# Shaping a minibinder against a bacterial cupin

The target is a bacterial cupin, or possibly one domain of it.

Target sequence: MATHFTVPHAHFTTGMSVYPVGEGAPMHKHNCDEQVTLLEGTGECEIGGVITPLAYLDSTYIPAGIFHCFRNMGTTPMRILWVYDTVRVTRTFAADGIEVEHLSPADLMGNALSQ

Starting design: DDRFARPPRVRVTVDGEPVPVEPPPPPFRPFEDDRGDLFIFFFRYTFGGRTFFATAVRFRDPDDPRLRPEDARFIVTPRDPTPHRLRLDVFAPR

Predicted structure:
Amino acid sequence: MATHFTVPHAHFTTGMSVYPVGEGAPMHKHNCDEQVTLLEGTGECEIGGVITPLAYLDSTYIPAGIFHCFRNMGTTPMRILWVYDTVRVTRTFAADGIEVEHLSPADLMGNALSQ
Amino acid sequence: DDRFARPPRVRVTVDGEPVPVEPPPPPFRPFEDDRGDLFIFFFRYTFGGRTFFATAVRFRDPDDPRLRPEDARFIVTPRDPTPHRLRLDVFAPR
């Protein structure tokens, strides 16, 4: 379904996720600040309960601890670039409150690509 | 691709006012996407006493029309409900 690609860095964690039409990640939050930029397609984000449509090169800033998700509501694949302001990233899912390390087996079993 | 070996020059404005921008730390190594047609540079900018990321994207083809400074925008979601308008101006490296 969705795919992602990570980019190594010494000071922060960054990469890309590609979502087919109609896909996204479950609502979640991080232990760090995050910025997400739309690089291909269109979509929408829900951040702190506010839904905003996204177009090419729109960027969002998501403070640590704020629940968010990104959804492909367009007609072509959605590609996002994510940057986390730490090297040790966690995700806490809204549905069960469980916190996992980013890209750990537990994170990947949740079927949630990085956002 | 020597023209992508150095970061682009970047100017960030927030609500029409320029803000301090930090270049990426050396060595300057652009991130390349999984298809090899985008080069991605990260800058930091400071606004309201906080540091944020500015993401400058260049295509392998420098004449690619998908990246123009006036089309780049940022949506900053501060803790108050008022959004700020970011503008990212991207210029060729010297």

The starting design is a 94-residue minibinder that has no reliably predicted position on the target. All structures and binding effects here come from computation rather than measurement. Each candidate carries substitutions in the binder and is compared with the template, the best design up to that point.

## 1. Phe74Met

Q: What does Phe74Met do in the binder's fourth strand?

A: The candidate ranks higher and becomes the template. Met74 only grazes target Ser59. A flexible side chain may fit more easily than a rigid ring, but the uncertain starting pose leaves no contacts to compare.

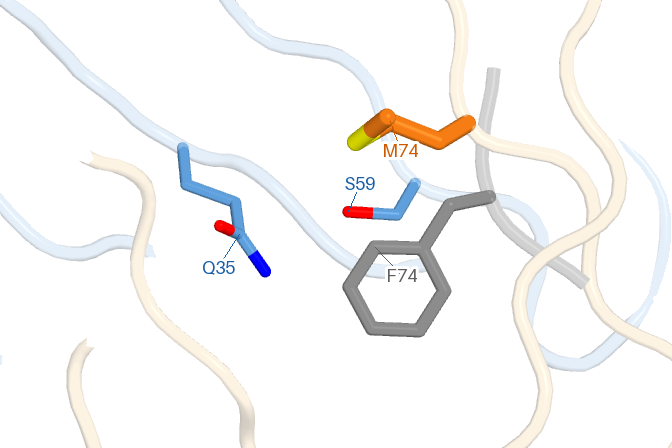
Phe74Met near target Gln35 and Ser59, with the old side chain gray, the new one orange and target residues blue. Only one of the repeated predictions is pictured each time, with dashes for its possible hydrogen bonds; the discussion ignores those that don't recur across predictions.

## 2. Phe52Arg

Q: How does Phe52Arg fare in the third strand?

A: It is predicted to be deleterious and is dropped. Both side chains lie against target Tyr61, but neighboring binder Phe53 loses its backbone hydrogen bond to target Gln35. A charged chain may support this stretch less well than an aromatic ring.

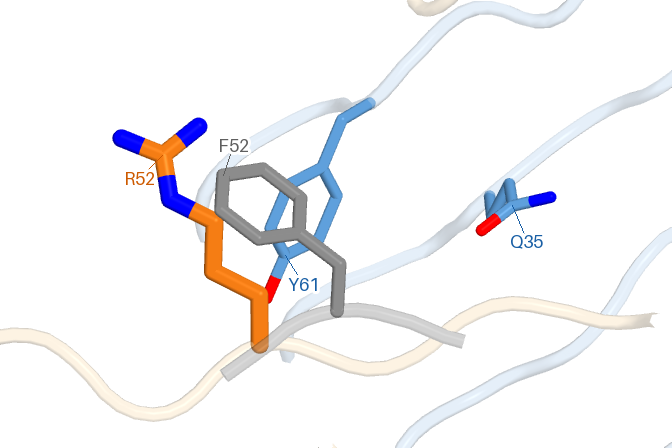
Phe52Arg with target Gln35 and Tyr61.

## 3. Thr51Ser

Q: What follows from Thr51Ser, which removes a methyl group from the third strand?

A: The candidate is expected to be a stronger binder, so Ser51 is kept. Thr51 brushed target Tyr61, whereas serine makes no lasting contact. Binder Arg66 gains a salt bridge to target Glu40, although some packing on target Ile47 and Ile66 goes. The benefit is probably indirect.

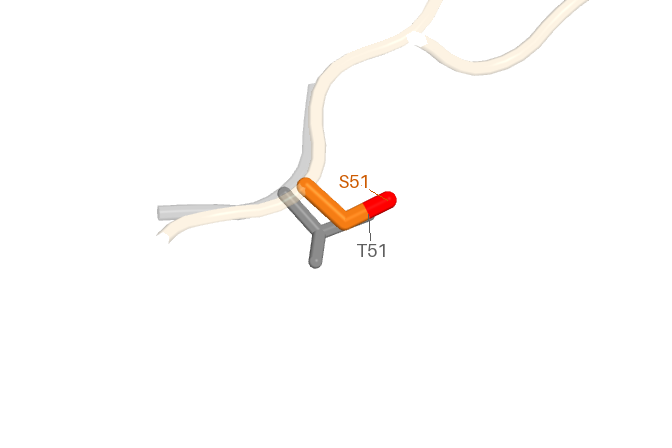
Thr51Ser, with no target residue near enough to draw.

## 4. Ala72Leu

Q: What happens when Ala72Leu enlarges a side chain in the fourth strand?

A: This candidate ranks lower, and alanine stays. Leucine turns a light touch on target Leu57 into real packing, but the binder's Arg66 salt bridge and Phe53 backbone hydrogen bond disappear. The added bulk may push the binder out of position.

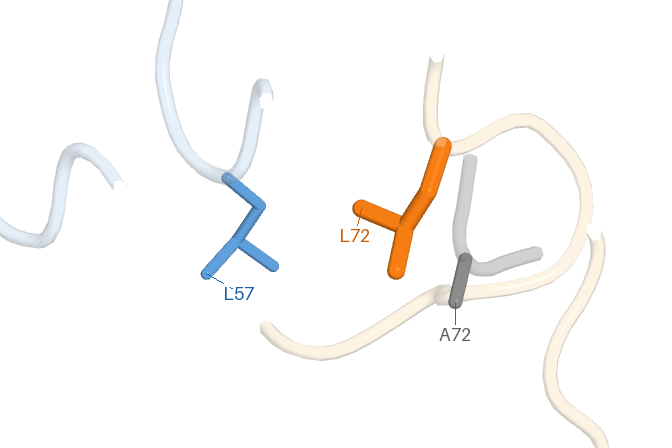
Ala72Leu beside target Leu57, with the old binder overlaid on the new pose.

## 5. Phe31His

Q: How does Phe31His affect its loop?

A: A weaker binder is expected, so phenylalanine is retained. Phe31 rests on target Phe5 and Thr14. Histidine instead lies against target Val7 and His9 and hydrogen-bonds to the backbone of Pro8. That bond apparently does not repay the loss of a nonpolar ring from this patch.

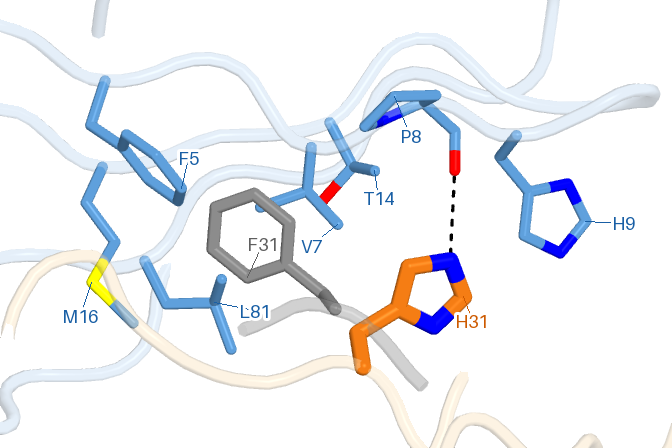
Phe31His among target Phe5, Val7, Pro8, His9 and Thr14.

## 6. Pro30Val

Q: What comes of Pro30Val, one residue earlier in the loop?

A: The substitution is predicted to be deleterious and is set aside. Valine reaches target Phe5 where proline had no stable contact, but the pose moves. Binder Asp33 leaves target Met16, and binder Asp34 loses its salt bridge to target Arg79. Proline's rigidity may hold this loop in shape.

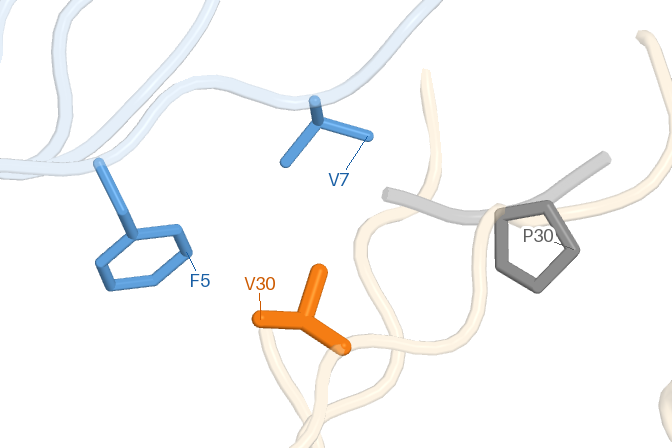
Pro30Val near target Phe5 and Val7, with the old binder overlaid on the new pose.

## 7. Pro78Phe

Q: What about Pro78Phe, in the loop after the fourth strand?

A: It ranks lower, leaving the template unchanged. Pro78 sits against target Ile47, while phenylalanine finds no settled partner, and binder Phe53 loses its hydrogen bond to target Gln35. Proline's compact ring seems to fit this spot better.

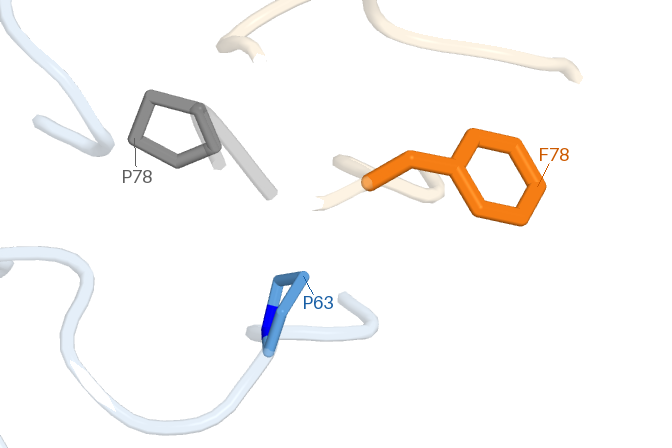
Pro78Phe near target Pro63, with the old binder overlaid on the new pose.

## 8. Phe52Arg + Pro78Leu

Q: How do Phe52Arg + Pro78Leu perform together?

A: The candidate is expected to be a weaker binder, and neither is kept. Phe52 in this template contacts target Gln35 and Tyr61, but arginine holds only Tyr61. Leu78 gives up proline's contact with target Ile47. Arginine ranked lower alone on an earlier template, so leucine's share is unclear.

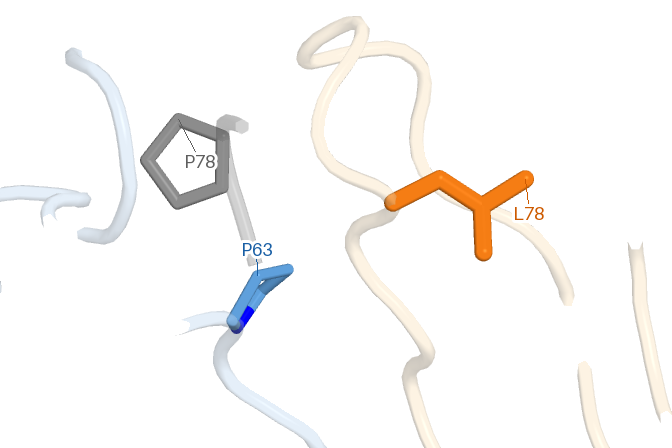
Pro78Leu near target Pro63, with the old binder overlaid on the new pose.

## 9. Arg44His

Q: What is the effect of Arg44His in the second strand?

A: The prediction is deleterious, so arginine remains. Arg44 forms a salt bridge with target Asp85, whereas histidine has no persistent target contact. Being shorter and mostly uncharged, it probably lacks both the reach and the attraction.

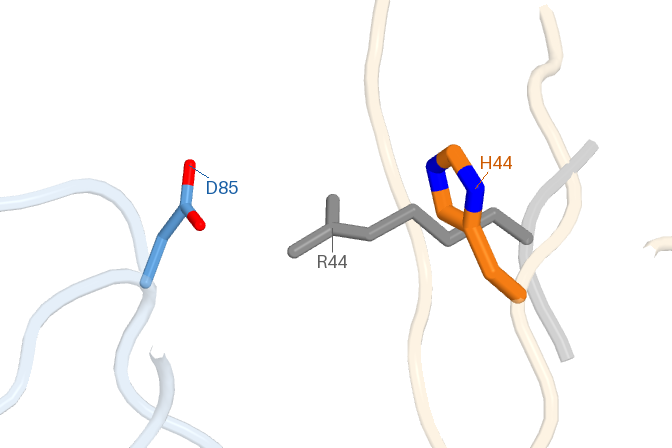
Arg44His with target Asp85.

## 10. Leu67Ile

Q: What does Leu67Ile, which moves a branch point in a loop side chain, do?

A: It is predicted to be neutral, and the template keeps leucine. Leu67 leans on target Tyr56 and isoleucine does not, which suggests that this contact contributes little.

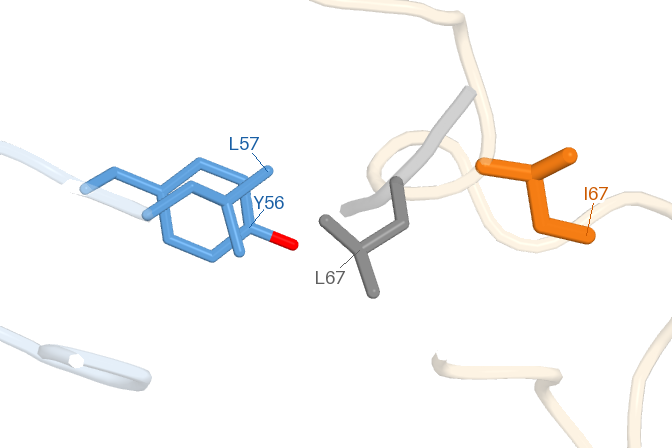
Leu67Ile near target Tyr56 and Leu57.

## 11. Arg35Asp

Q: How does Arg35Asp, a charge reversal in a loop, turn out?

A: The candidate ranks lower and is discarded. Arg35 pairs with target Glu40 while sitting near the like-charged target Arg79. Aspartate engages neither, and binder Asp34 also loses its bridge to Arg79. The lost pairings appear to outweigh any relief from repulsion.

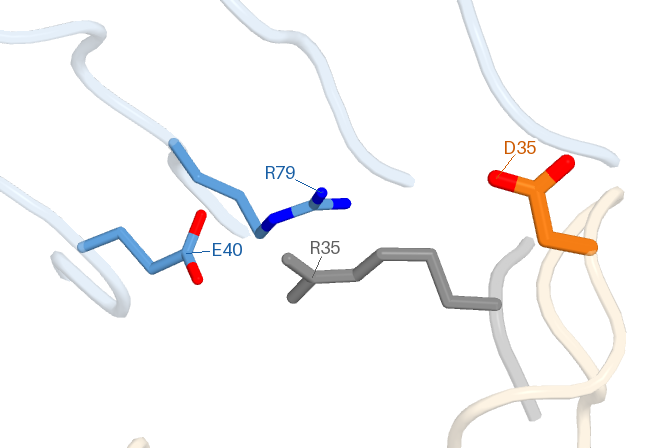
Arg35Asp with target Glu40 and Arg79.

## 12. Asp71Thr + Arg79Pro

Q: What results from Asp71Thr + Arg79Pro, in the loops flanking the fourth strand?

A: The pair is predicted to be beneficial, and both enter the template. Binder position 71 has no sustained target contact before or after, and Pro79 gives up arginine's packing on target Pro63. The contacts do not explain the gain, and neither substitution can be credited alone.

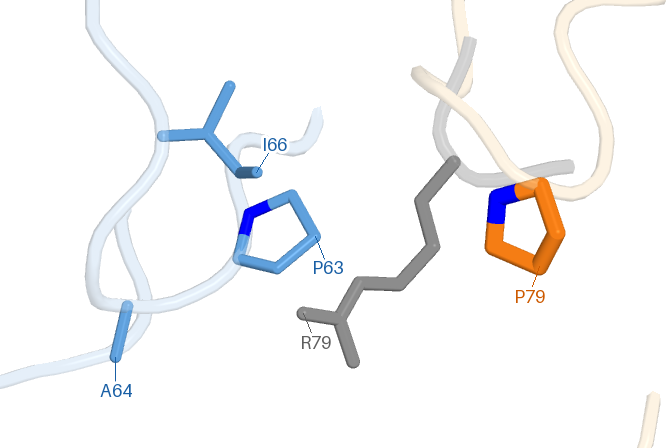
Arg79Pro near target Pro63, Ala64 and Ile66.

## 13. Asp33Thr

Q: Where does the loop substitution Asp33Thr leave the design?

A: It ranks lower, so aspartate stays. Threonine keeps aspartate's contact with target Met16 and adds Phe5, but binder Phe31 comes away from target Phe5, Gly15 and Met16. Threonine may compete for a surface that the ring covers better.

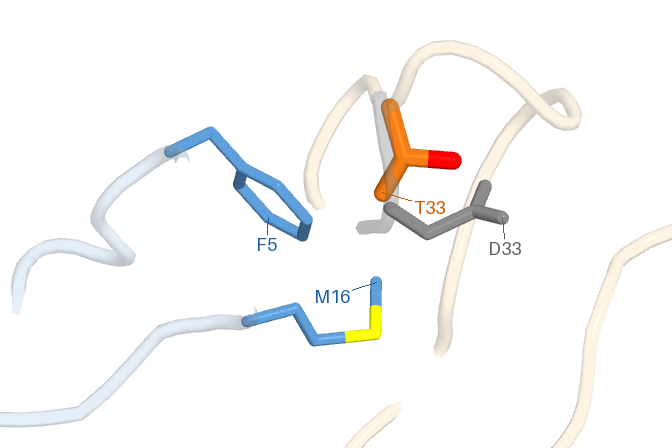
Asp33Thr with target Phe5 and Met16.

## 14. Pro81Gly

Q: What happens with Pro81Gly, in a loop near the binder's C-terminus?

A: A much weaker binder is expected, and proline is retained. Neither residue has a lasting target contact, yet binder Phe31 loses its packing on target Gly15, Met16 and Leu81. Glycine's flexibility may loosen the structure that positions the interface.

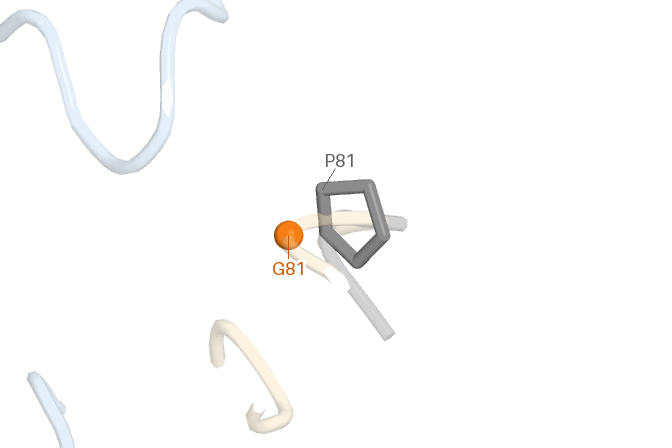
Pro81Gly, with the old binder overlaid on the new pose and no target residue near enough to draw.

## 15. Phe52His

Q: How does Phe52His, a swap of one ring for another, compare?

A: It ranks far lower and is not adopted. Histidine stays on target Tyr61 but lets go of Gln35. Binder Arg50 also leaves Tyr61, and binder Arg66 loses its backbone hydrogen bond to target Tyr56. A smaller, polar ring seems a poor stand-in here.

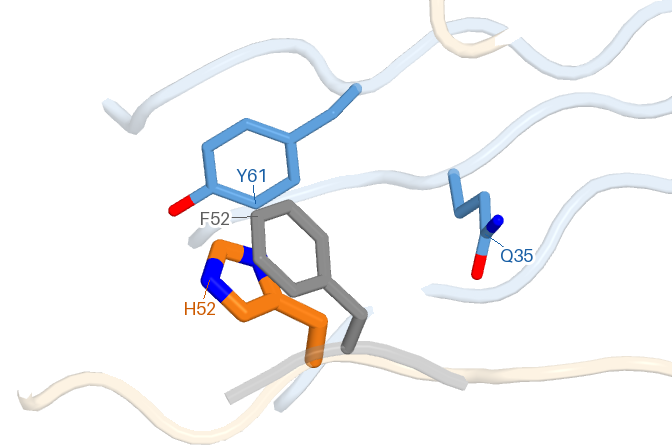
Phe52His with target Gln35 and Tyr61.

## 16. Val57Leu

Q: What does Val57Leu do by lengthening a side chain in the third strand?

A: The candidate is expected to be a stronger binder and takes over as the template. Valine had no steady partner, whereas leucine reaches target Leu39. The extra carbon probably fills a hydrophobic gap, with no contacts lost elsewhere.

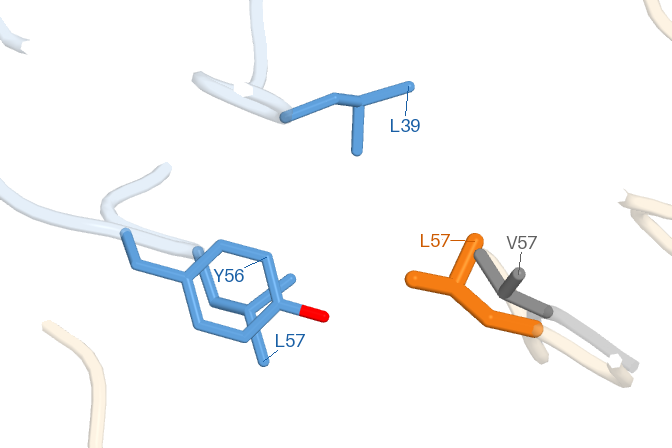
Val57Leu with target Leu39, Tyr56 and Leu57.

## 17. Phe52Arg

Q: How does Phe52Arg behave in the current template?

A: It is predicted to be strongly deleterious, and phenylalanine stays. Arginine keeps target Tyr61 but loses Gln35, as does binder Phe53's backbone hydrogen bond. Binder Phe31 and Phe42 also slip off target Met16 and Leu81, respectively. Phe52 appears to help seat much of the interface.

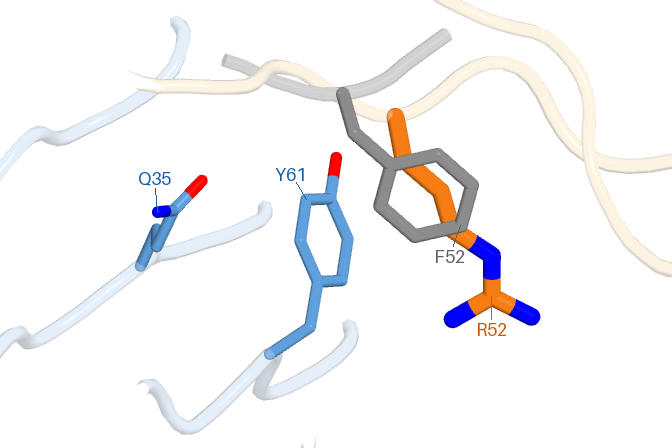
Phe52Arg with target Gln35 and Tyr61.

## 18. Phe59Leu + Pro83Gln

Q: What is the outcome of Phe59Leu + Pro83Gln, in the third strand and a loop?

A: The candidate ranks lower, so neither is carried forward. Leucine loses phenylalanine's faint contact with target Tyr56, and binder position 83 has no stable target contact either way. Binder Phe52's departure from target Gln35 may matter, but the substitutions' effects cannot be separated.

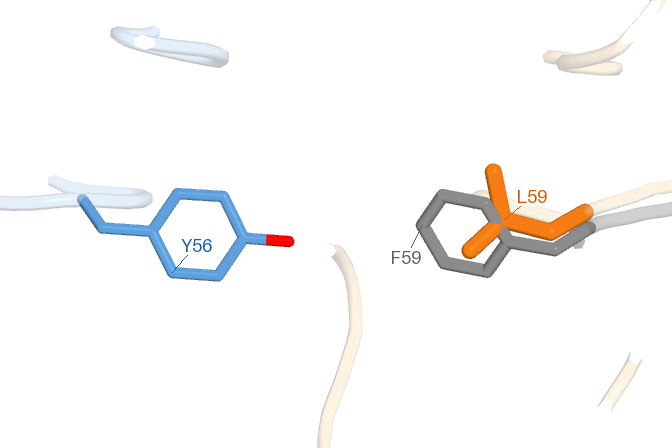
Phe59Leu near target Tyr56.

## The best design

The best design is candidate 16, carrying Thr51Ser + Val57Leu + Asp71Thr + Phe74Met + Arg79Pro. It ranks far higher than the start, and its interface is predicted with confidence.

Final sequence: DDRFARPPRVRVTVDGEPVPVEPPPPPFRPFEDDRGDLFIFFFRYTFGGRSFFATALRFRDPDDPRLRPETARMIVTPPDPTPHRLRLDVFAPR

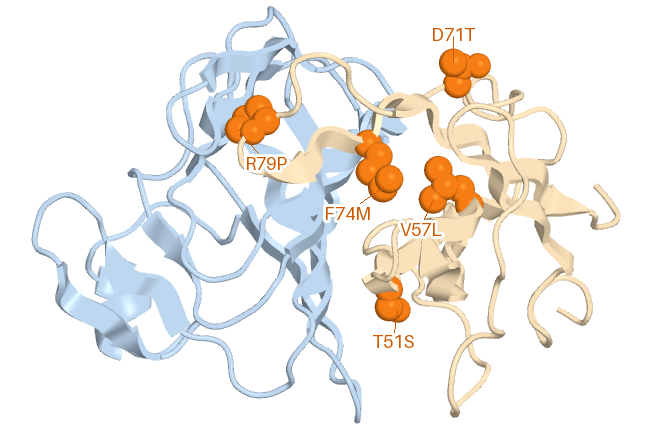
The final complex, with the target pale blue, the binder pale orange and side chains that differ from the start as orange spheres.

## What this target wants

The predictions favor nonpolar side chains over the target's strands. Binder Phe31 covers target Phe5, Val7, Thr14, Gly15, Met16 and Leu81, while binder Phe42 and Phe53 share target Phe12 and Val83. Binder position 52 prefers phenylalanine against target Gln35 and Tyr61, and binder position 57 prefers leucine's reach to target Leu39.

The modelled interface also uses backbone hydrogen bonds. Binder Arg73 and Ile75 pair with the target strand from Ser59 to Tyr61, and binder Phe53 bonds to target Gln35. Complementary charges complete it: binder Asp34 meets target Arg79, binder Arg35 and Arg66 meet target Glu40, binder Arg44 meets target Asp85, and binder Arg73 meets target Asp58.

Within the binder, the predictions favor small side chains at 51 and 72, methionine over phenylalanine at 74, aspartate at 33 and proline at 30, 78 and 81. They disfavor polar replacements for Phe31 or Phe52, removing the positive charge at 35 or 44, and gaining a local contact at the cost of established ones.